# Mutating an antibody against a Nostocales peptidase domain-containing protein

The surface this antibody covers is mostly loops, with a little β-strand, and mixes charged and hydrophobic side chains. It belongs to a peptidase domain-containing protein from Nostocales.

Target sequence: MKLCRSLFKLSISCFISIFTVISSNPVTANNSFFGKISLSPNSETVKKTVTGYTGGAFSLSSVRKRDANRNLCIGFADPKPDHILVLEKDFPKLNIKVSSGGHDTTLLIVGPDKKTVHCGDDTGKSKDASINRRNWKAGTYQIWVGSFKARTRKTYRLSLQN

Starting antibody Fv: VH: DVKLQESGGGSVKLGGSLKLSCVVSGFTFSKHYMSWVRQTPEKRLELVAVIDRKGFLTYYPDNVKGRFTISRDNAENTLYLQMSSLKSEDTALYYCARHPGRTALIDYWGQGTSVTVSS VL: DIQLTQSPASLAVSLGQRATISCRASQSVDDDGDNYLHWYQHKPGQPPKLLIKYGTELVSGVPARFSGSGSGTDFTLNIHPVEEEDTATYYCQHSGDLPYTFGGGTKLEIK

Predicted complex (target, then binder):
């Protein structure tokens, strides 16, 4: 359901309009539009691919304004996470990539302590968003897959690989 | 050395149009958000427009929205500002500004190009 | 929009003394412990130059006599000791939200 992605940049007005809004706590919900992903590297290489689609109008900067490097988190998605990622143990490295056939996508990942924030957008020659980070702690992560333009519905594959 | 060089300023009548350019060098242009910032005759600094690395996201304050268009050509290392429906309050020195990453901090400014809007 | 109010509008300081410039924001520019407030020096005929980022962080190559302090809505740029080359207009800028805006400027002169 993507109807809650209508966006006004005036957060106070938005509050009044969506009074029964999802508590400011989408990060604790086990719910996501496209389900939960669990990773537990039994011995070595982990690779997992799931699908979803963009199409929201909710600014990702309203979930988290900036990542740990003081970069703005950009794009439009749903207030509710698109995916929940459970890391059953620490991962020294994890690469998370959106593949959408070259459409402009963004990523926002909020970690289990709620202060770990990763924002990604296109890298290199691809318009596909990616995050390549080290030292991922075990726990539950919330993932939003957004688009640069609001209400732009595009199917994507989300791949996770160590 | 980072270098930002604006051009295209001049005198123009009310309601007229003008296109500014900013040629850059000394850094990888396509990795940076860019802005136009203007200084009024009263020495006030005002944001005019912001553009992302690829030219897909733009921001305009209300007083220029619909009249100004920021764009970029990453192959030519050039930032543009297309101005139309010019008003007397658009008279200013226009700066090209570079942002590190996806921030709104300005780490480098150009020399500016002067625009005068007269009746 | 967040408005920035600088004071004083102009300031004359004797060589070697302290210049203190204030910047007040209409809303907090703090986000998760970082203050999104920056200081620029603008000398006539030159592009503006970044001095202090994020309230207190001195930019590489800027003399240590420049310092920034404050948080939330109230920020200060200090220049001590003031030198002849510091004659300029100083601006604060916030990057806490869009549009980012600037203070009205403070013109510093050496007596």
């Amino acid at each position: 359901m993507k109807l809650c992605r209508s966006l006004f940049k005036l957060s106070i007005s938005c509050f009044i309009s969506i009074f029964t809004v999802i508590s400011s706590n989408p990060v604790t919900a086990n719910n996501s539009f496209f389900g939960k992903i669990s990773l537990s590297p039994n011995s070595e290489t982990v690779k997992k691919t799931v699908t979803g689609y963009t199409g929201g109008a909710f600014s990702l900067s309203s979930v988290r304004k900036r990542d740990a490097n003081r970069n703005l988190c950009i794009g439009f998605a749903d207030p509710k996470p698109d995916h929940i990622l459970v890391l059953e143990k620490d991962f020294p490295k994890l690469n998370i990539k959106v593949s959408s056939g070259g459409h402009d996508t963004t990523l926002l990942i909020v970690g289990p302590d709620k202060k770990t924030v990763h924002c990604g957008d296109d890298t290199g020659k691809s318009k596909d968003a990616s995050i390549n980070r080290r030292n991922w702690k075990a726990g539950t992560y919330q993932i939003w897959v957004g688009s640069f333009k609001a209400r732009t519905r595009k199917t994507y594959r989300l791949s996770l690989q160590n | 050395d980072v270098k930002l060089q604006e051009s295209g300023g001049g005198s123009v009548k009310l309601g007229g149009s003008l296109k500014l350019s900013c040629v850059v060098s000394g850094f990888t242009f396509s990795k940076h958000y860019m802005s136009w910032v203007r200084q009024t005759p009263e020495k006030r600094l005002e944001l005019v427009a912001v553009i992302d690395r690829k030219g897909f996201l733009t921001y305009y304050p209300d007083n220029v929205k619909g009249r100004f268009t920021i764009s970029r050509d990453n192959a030519e290392n050039t930032l543009y500002l297309q101005m139309s429906s010019l008003k007397s309050e658009d008279t200013a020195l226009y700066y090209c500004a570079r942002h590190p990453g996806r921030t709104a901090l300005i780490d480098y400014w150009g020399q500016g190009t002067s625009v005068t809007v007269s009746s | 929009d967040i408005q920035l109010t600088q004071s004083p509008a102009s300031l004359a300081v004797s060589l070697g003394q302290r210049a203190t410039i204030s910047c007040r924001a209409s809303q907090s520019v703090d986000d998760d412990g970082d203050n999104y407030l920056h200081w620029y020096q603008h000398k006539p005929g030159q592009p503006p130059k970044l001095l202090i980022k994020y309230g207190t962080e001195l930019v590489s190559g800027v003399p240590a006599r420049f310092s920034g302090s404050g948080s939330g809505t109230d920020f200060t740029l200090n220049i001590h000791p003031v030198e002849e080359e510091d004659t300029a207009t100083y601006y604060c800028q916030h990057s806490g939200d869009l549009p980012y805006t600037f203070g009205g400027g403070t013109k510093l002169e050496i007596k």

All structures and outcomes here are computed, so experiments could tell a different story. Residues are numbered sequentially along each chain, not by an antibody scheme. Each candidate is compared with the parent, the best design so far.

## Heavy-chain Y33V

Y33V, in CDR-H1, ranks lower than the starting design. Valine replaces a broad aromatic ring with a short branched group, but neither antibody has a reliable pose, so contacts cannot explain the result. Tyrosine stays.

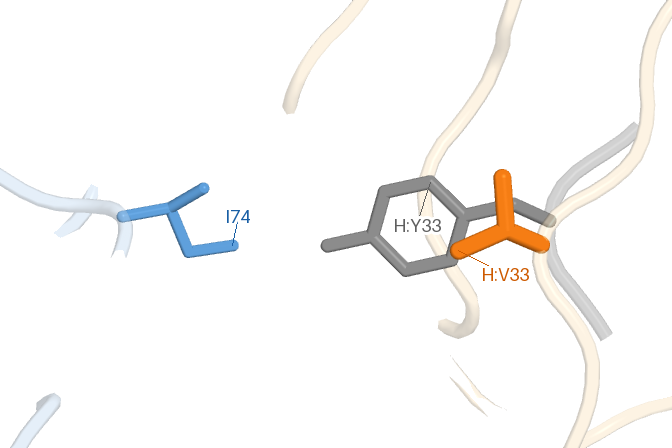
Heavy-chain Y33V near target I74, with the old side chain gray, the new one orange and target residues blue. Dashes in these pictures mark polar contacts in a single prediction; the discussion ignores those that don't recur across predictions.

## Heavy-chain R102M

The predicted effect of R102M, in CDR-H3, is negative. Methionine keeps much of arginine's length without its charge. The pose is again uncertain before and after, leaving the cause open, and the parent is unchanged.

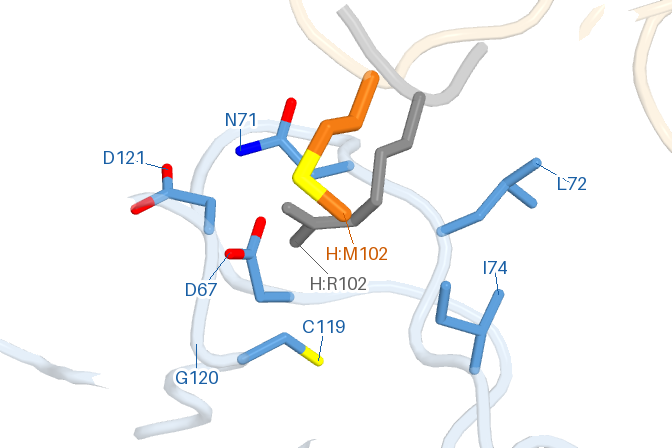
Heavy-chain R102M with target D67, N71, L72 and C119.

## Heavy-chain F56Y and A104S

Together, F56Y in CDR-H2 and A104S in CDR-H3 rank higher, and a defined pose emerges. Each adds a hydroxyl group. Y56 hydrogen-bonds to target D104 and rests against both it and F148, while S104 hydrogen-bonds to target R66. These bonds plausibly anchor the loops, though neither mutation can be credited alone. This candidate becomes the parent.

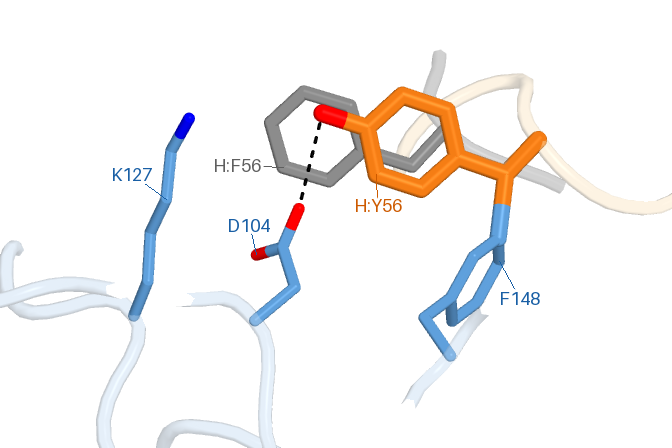
Heavy-chain F56Y with target D104, K127 and F148.

## Light-chain D32G

D32G, in CDR-L1, ranks much lower and is dropped. The aspartate only grazes target K115, too little to explain why the glycine version lacks a reliable pose. Lost negative charge or a floppier loop may contribute.

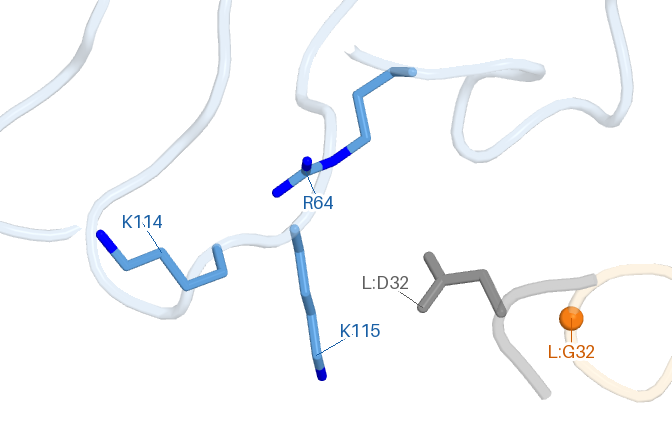
Light-chain D32G with target R64, K114 and K115.

## Heavy-chain K54R

For K54R, in CDR-H2, the predicted effect is strongly negative. The parent's lysine forms salt bridges with target D104 and D122, whereas arginine leaves the pose uncertain. The charge is the same, so the bulkier, flat tip may fit poorly between these aspartates. Lysine is kept.

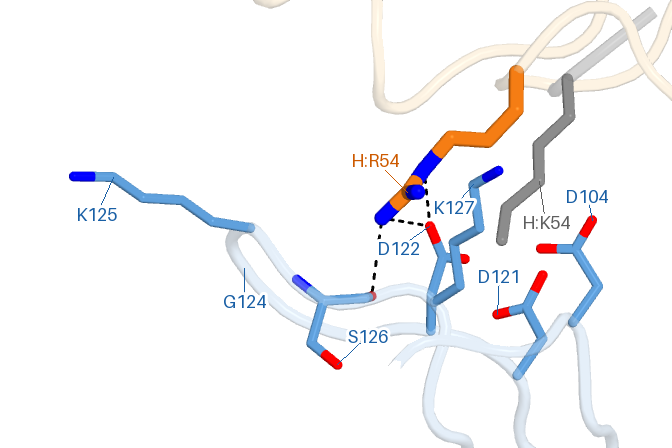
Heavy-chain K54R with target D104, D121 and D122.

## Heavy-chain R102D

R102D, in CDR-H3, ranks far below the parent, which keeps its arginine. R102 lies against target N71, pairs backbone to backbone with L72, and hydrogen-bonds to the backbone of C119. With aspartate, no clear pose remains. Since methionine also fared worse, arginine's combination of reach and hydrogen-bond donors probably matters.

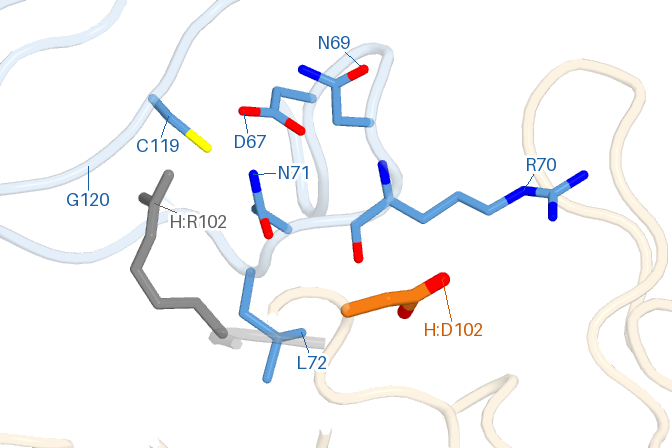
Heavy-chain R102D, overlaid on the parent's pose, with target N71, L72 and C119.

## Light-chain G33L

G33L, in CDR-L1, has a large negative predicted effect and is discarded. The glycine makes no persistent target contact, yet leucine unsettles the pose. Contacts offer no explanation, but the loop may need a backbone shape that glycine adopts more easily.

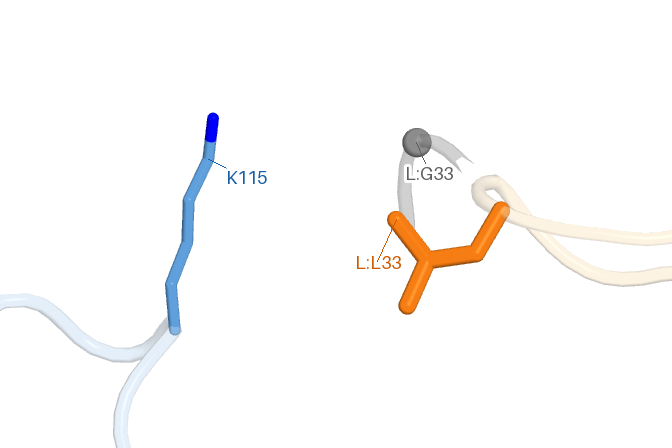
Light-chain G33L near target K115.

## Heavy-chain L57K

With L57K in CDR-H2, the candidate ranks lower. Leucine nestles against target I74 and F148, while the lysine version has no dependable pose. A charged group is probably ill suited to this hydrophobic patch, and leucine remains.

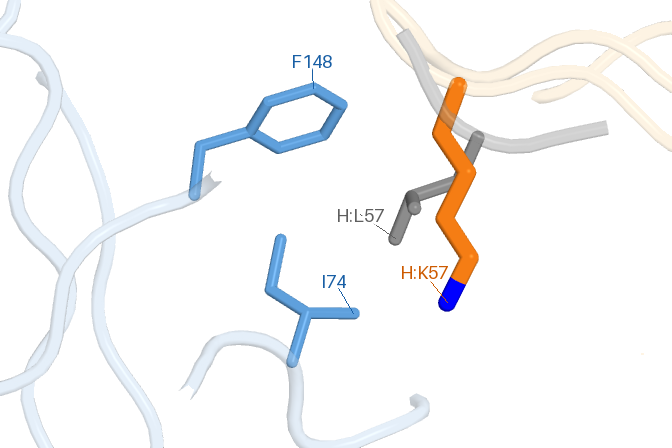
Heavy-chain L57K with target I74 and F148.

## Light-chain G33L and Y54W

Combining G33L in CDR-L1 with Y54W in CDR-L2 ranks much lower. In the parent, G33 has no lasting contact and Y54 lies against target R70; the candidate cannot be placed with confidence. G33L alone already causes a large drop, so this says little about tryptophan. Neither is kept.

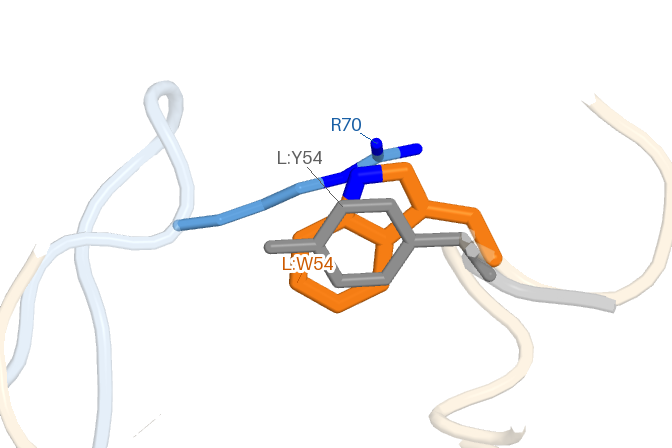
Light-chain Y54W, overlaid on the parent's pose, with target R70.

## Heavy-chain R102G and S104D

The predicted effect of R102G with S104D, both in CDR-H3, is strongly negative, and the pose becomes uncertain. Glycine removes the side chain that reaches along target N71 toward C119, and aspartate replaces the hydroxyl bonded to target R66. Losing arginine may be enough, given the earlier substitutions, but the effects cannot be separated. The parent stands.

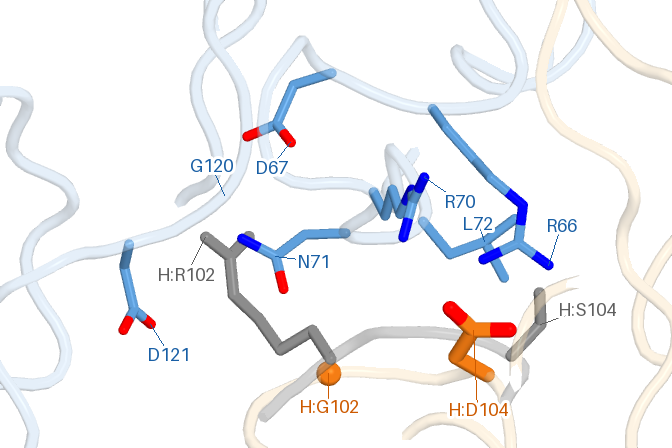
Heavy-chain R102G and S104D with target R66, N71 and L72.

## Light-chain D97E

D97E, in CDR-L3, ranks lower. Aspartate forms a salt bridge with target K65, which glutamate only brushes. The extra methylene apparently moves the charge out of position, so aspartate is retained.

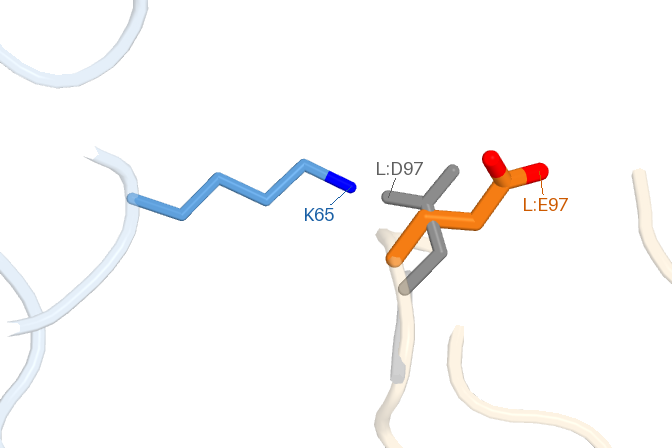
Light-chain D97E with target K65.

## Heavy-chain R53Y and light-chain D31T

Pairing heavy-chain R53Y in CDR-H2 with light-chain D31T in CDR-L1 has a negative predicted effect. In the parent, R53 forms salt bridges with target D121 and D122 and hydrogen-bonds to the D122 backbone, while D31 pairs with target R66. The candidate loses both charges and has no settled pose. Either mutation could be responsible, and both are dropped.

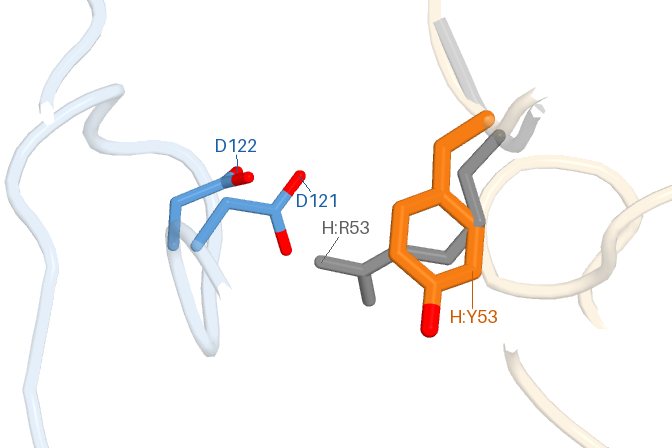
Heavy-chain R53Y, overlaid on the parent's pose, with target D121 and D122.

## Heavy-chain R53H

R53H, in CDR-H2, ranks higher. Histidine gives up arginine's salt bridges to target D121 and D122 and its bond to the D122 backbone. Instead it hydrogen-bonds to D121 and leans against target F148. A compact polar ring seems to suit this boundary between acidic and aromatic residues, and H53 is carried forward.

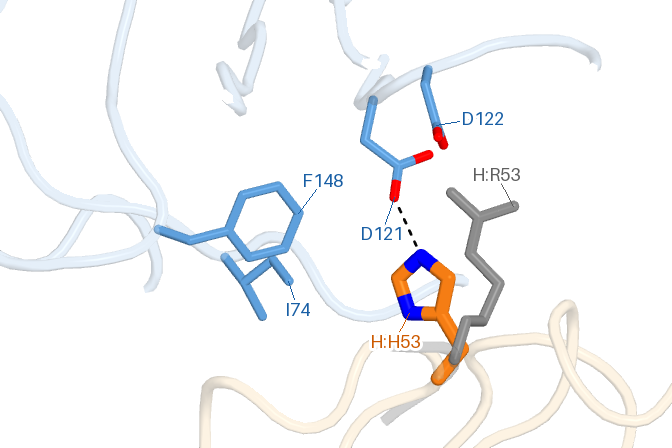
Heavy-chain R53H with target I74, D121, D122 and F148.

## Light-chain Y100G

The predicted effect of Y100G, in CDR-L3, is negative. Tyrosine only skims target L72 and glycine makes no stable contact, but the changes spread. Heavy-chain Y33 loses its contact with L72, and heavy-chain S104 and light-chain S95 lose hydrogen bonds to target R66.

In exchange, heavy-chain K31 meets target G124, and heavy-chain R102 gains a salt bridge to target D67 and a backbone hydrogen bond to N71. The tyrosine may brace neighbouring loops, and it stays.

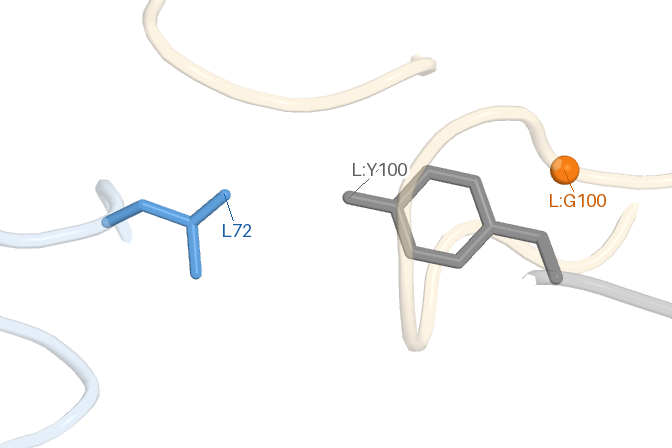
Light-chain Y100G with target L72.

## Light-chain G96D

G96D, in CDR-L3, ranks above the parent and replaces it. Glycine offers just a backbone hydrogen bond to target K65. Aspartate keeps that bond, adds one to target R66, and forms salt bridges with both residues, while heavy-chain L57 gains contact with target F76. Matching this basic pair with an acid likely explains the gain.

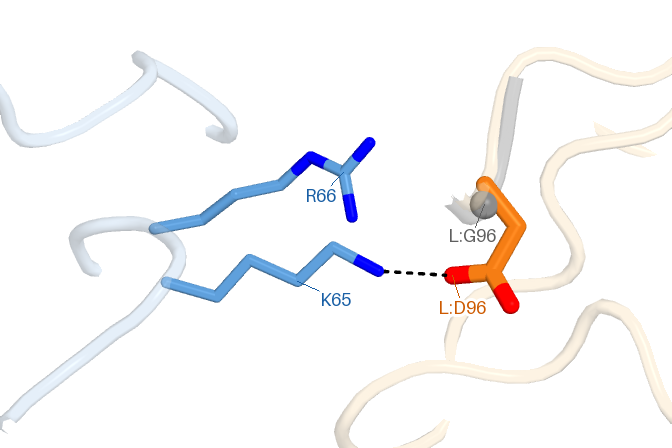
Light-chain G96D with target K65 and R66.

## Heavy-chain P100A

For P100A, in CDR-H3, the predicted effect is positive, and the mutation is kept. Neither residue contacts the target persistently, but nearby heavy-chain T103 now rests against target R70. Removing proline's backbone constraint may let the loop settle closer.

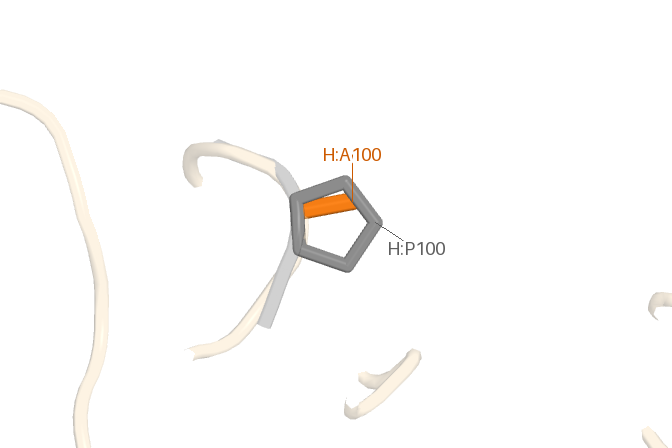
Heavy-chain P100A, with no target residue close enough to draw.

## The resulting antibody

The best design carries heavy-chain R53H, F56Y, P100A and A104S, plus light-chain G96D. It ranks far above the start and has a confidently predicted interface.

Final sequence: VH: DVKLQESGGGSVKLGGSLKLSCVVSGFTFSKHYMSWVRQTPEKRLELVAVIDHKGYLTYYPDNVKGRFTISRDNAENTLYLQMSSLKSEDTALYYCARHAGRTSLIDYWGQGTSVTVSS VL: DIQLTQSPASLAVSLGQRATISCRASQSVDDDGDNYLHWYQHKPGQPPKLLIKYGTELVSGVPARFSGSGSGTDFTLNIHPVEEEDTATYYCQHSDDLPYTFGGGTKLEIK

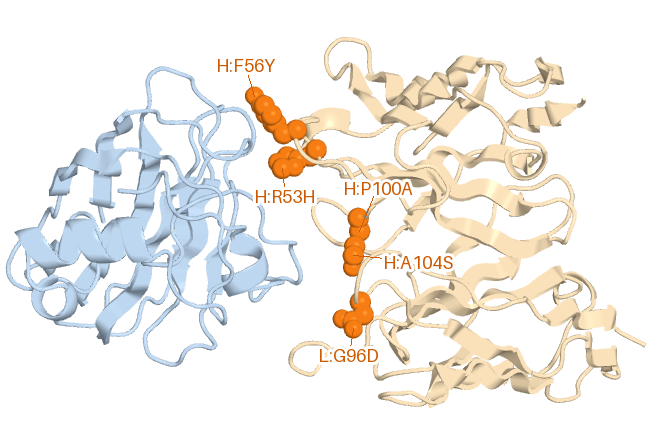
The final complex, with the target pale blue, the antibody pale orange and mutated side chains as orange spheres.

## What this target wants

The predictions favor acidic light-chain residues facing the target's basic loop: D31 at R66, D96 at K65 and R66, D97 at K65, and D34 and E57 at R70. Light-chain Y36 and Y54 lie against the target's R66 and R70, respectively. Heavy-chain S104 offers R66 a hydroxyl, and heavy-chain T103 touches R70.

On the heavy chain, they favor hydrophobic side chains at Y33, against target L72, and L57, against target I74 and F76. Around target D104 and F148, they favor lysine at heavy-chain 54 and tyrosine at 56. Histidine is preferred to arginine at 53, although its contacts are not evident in the final model. Heavy-chain R102 outranks every replacement tried, despite lying near the like charge of target R133.

The predictions disfavor a charge at heavy-chain 57 and larger residues of the same charge at heavy-chain 54 or light-chain 97. They also caution against treating residues with little contact as free to change: alanine is preferred to proline at heavy-chain 100, but light-chain D32, G33 and Y100 all rank above the replacements tried.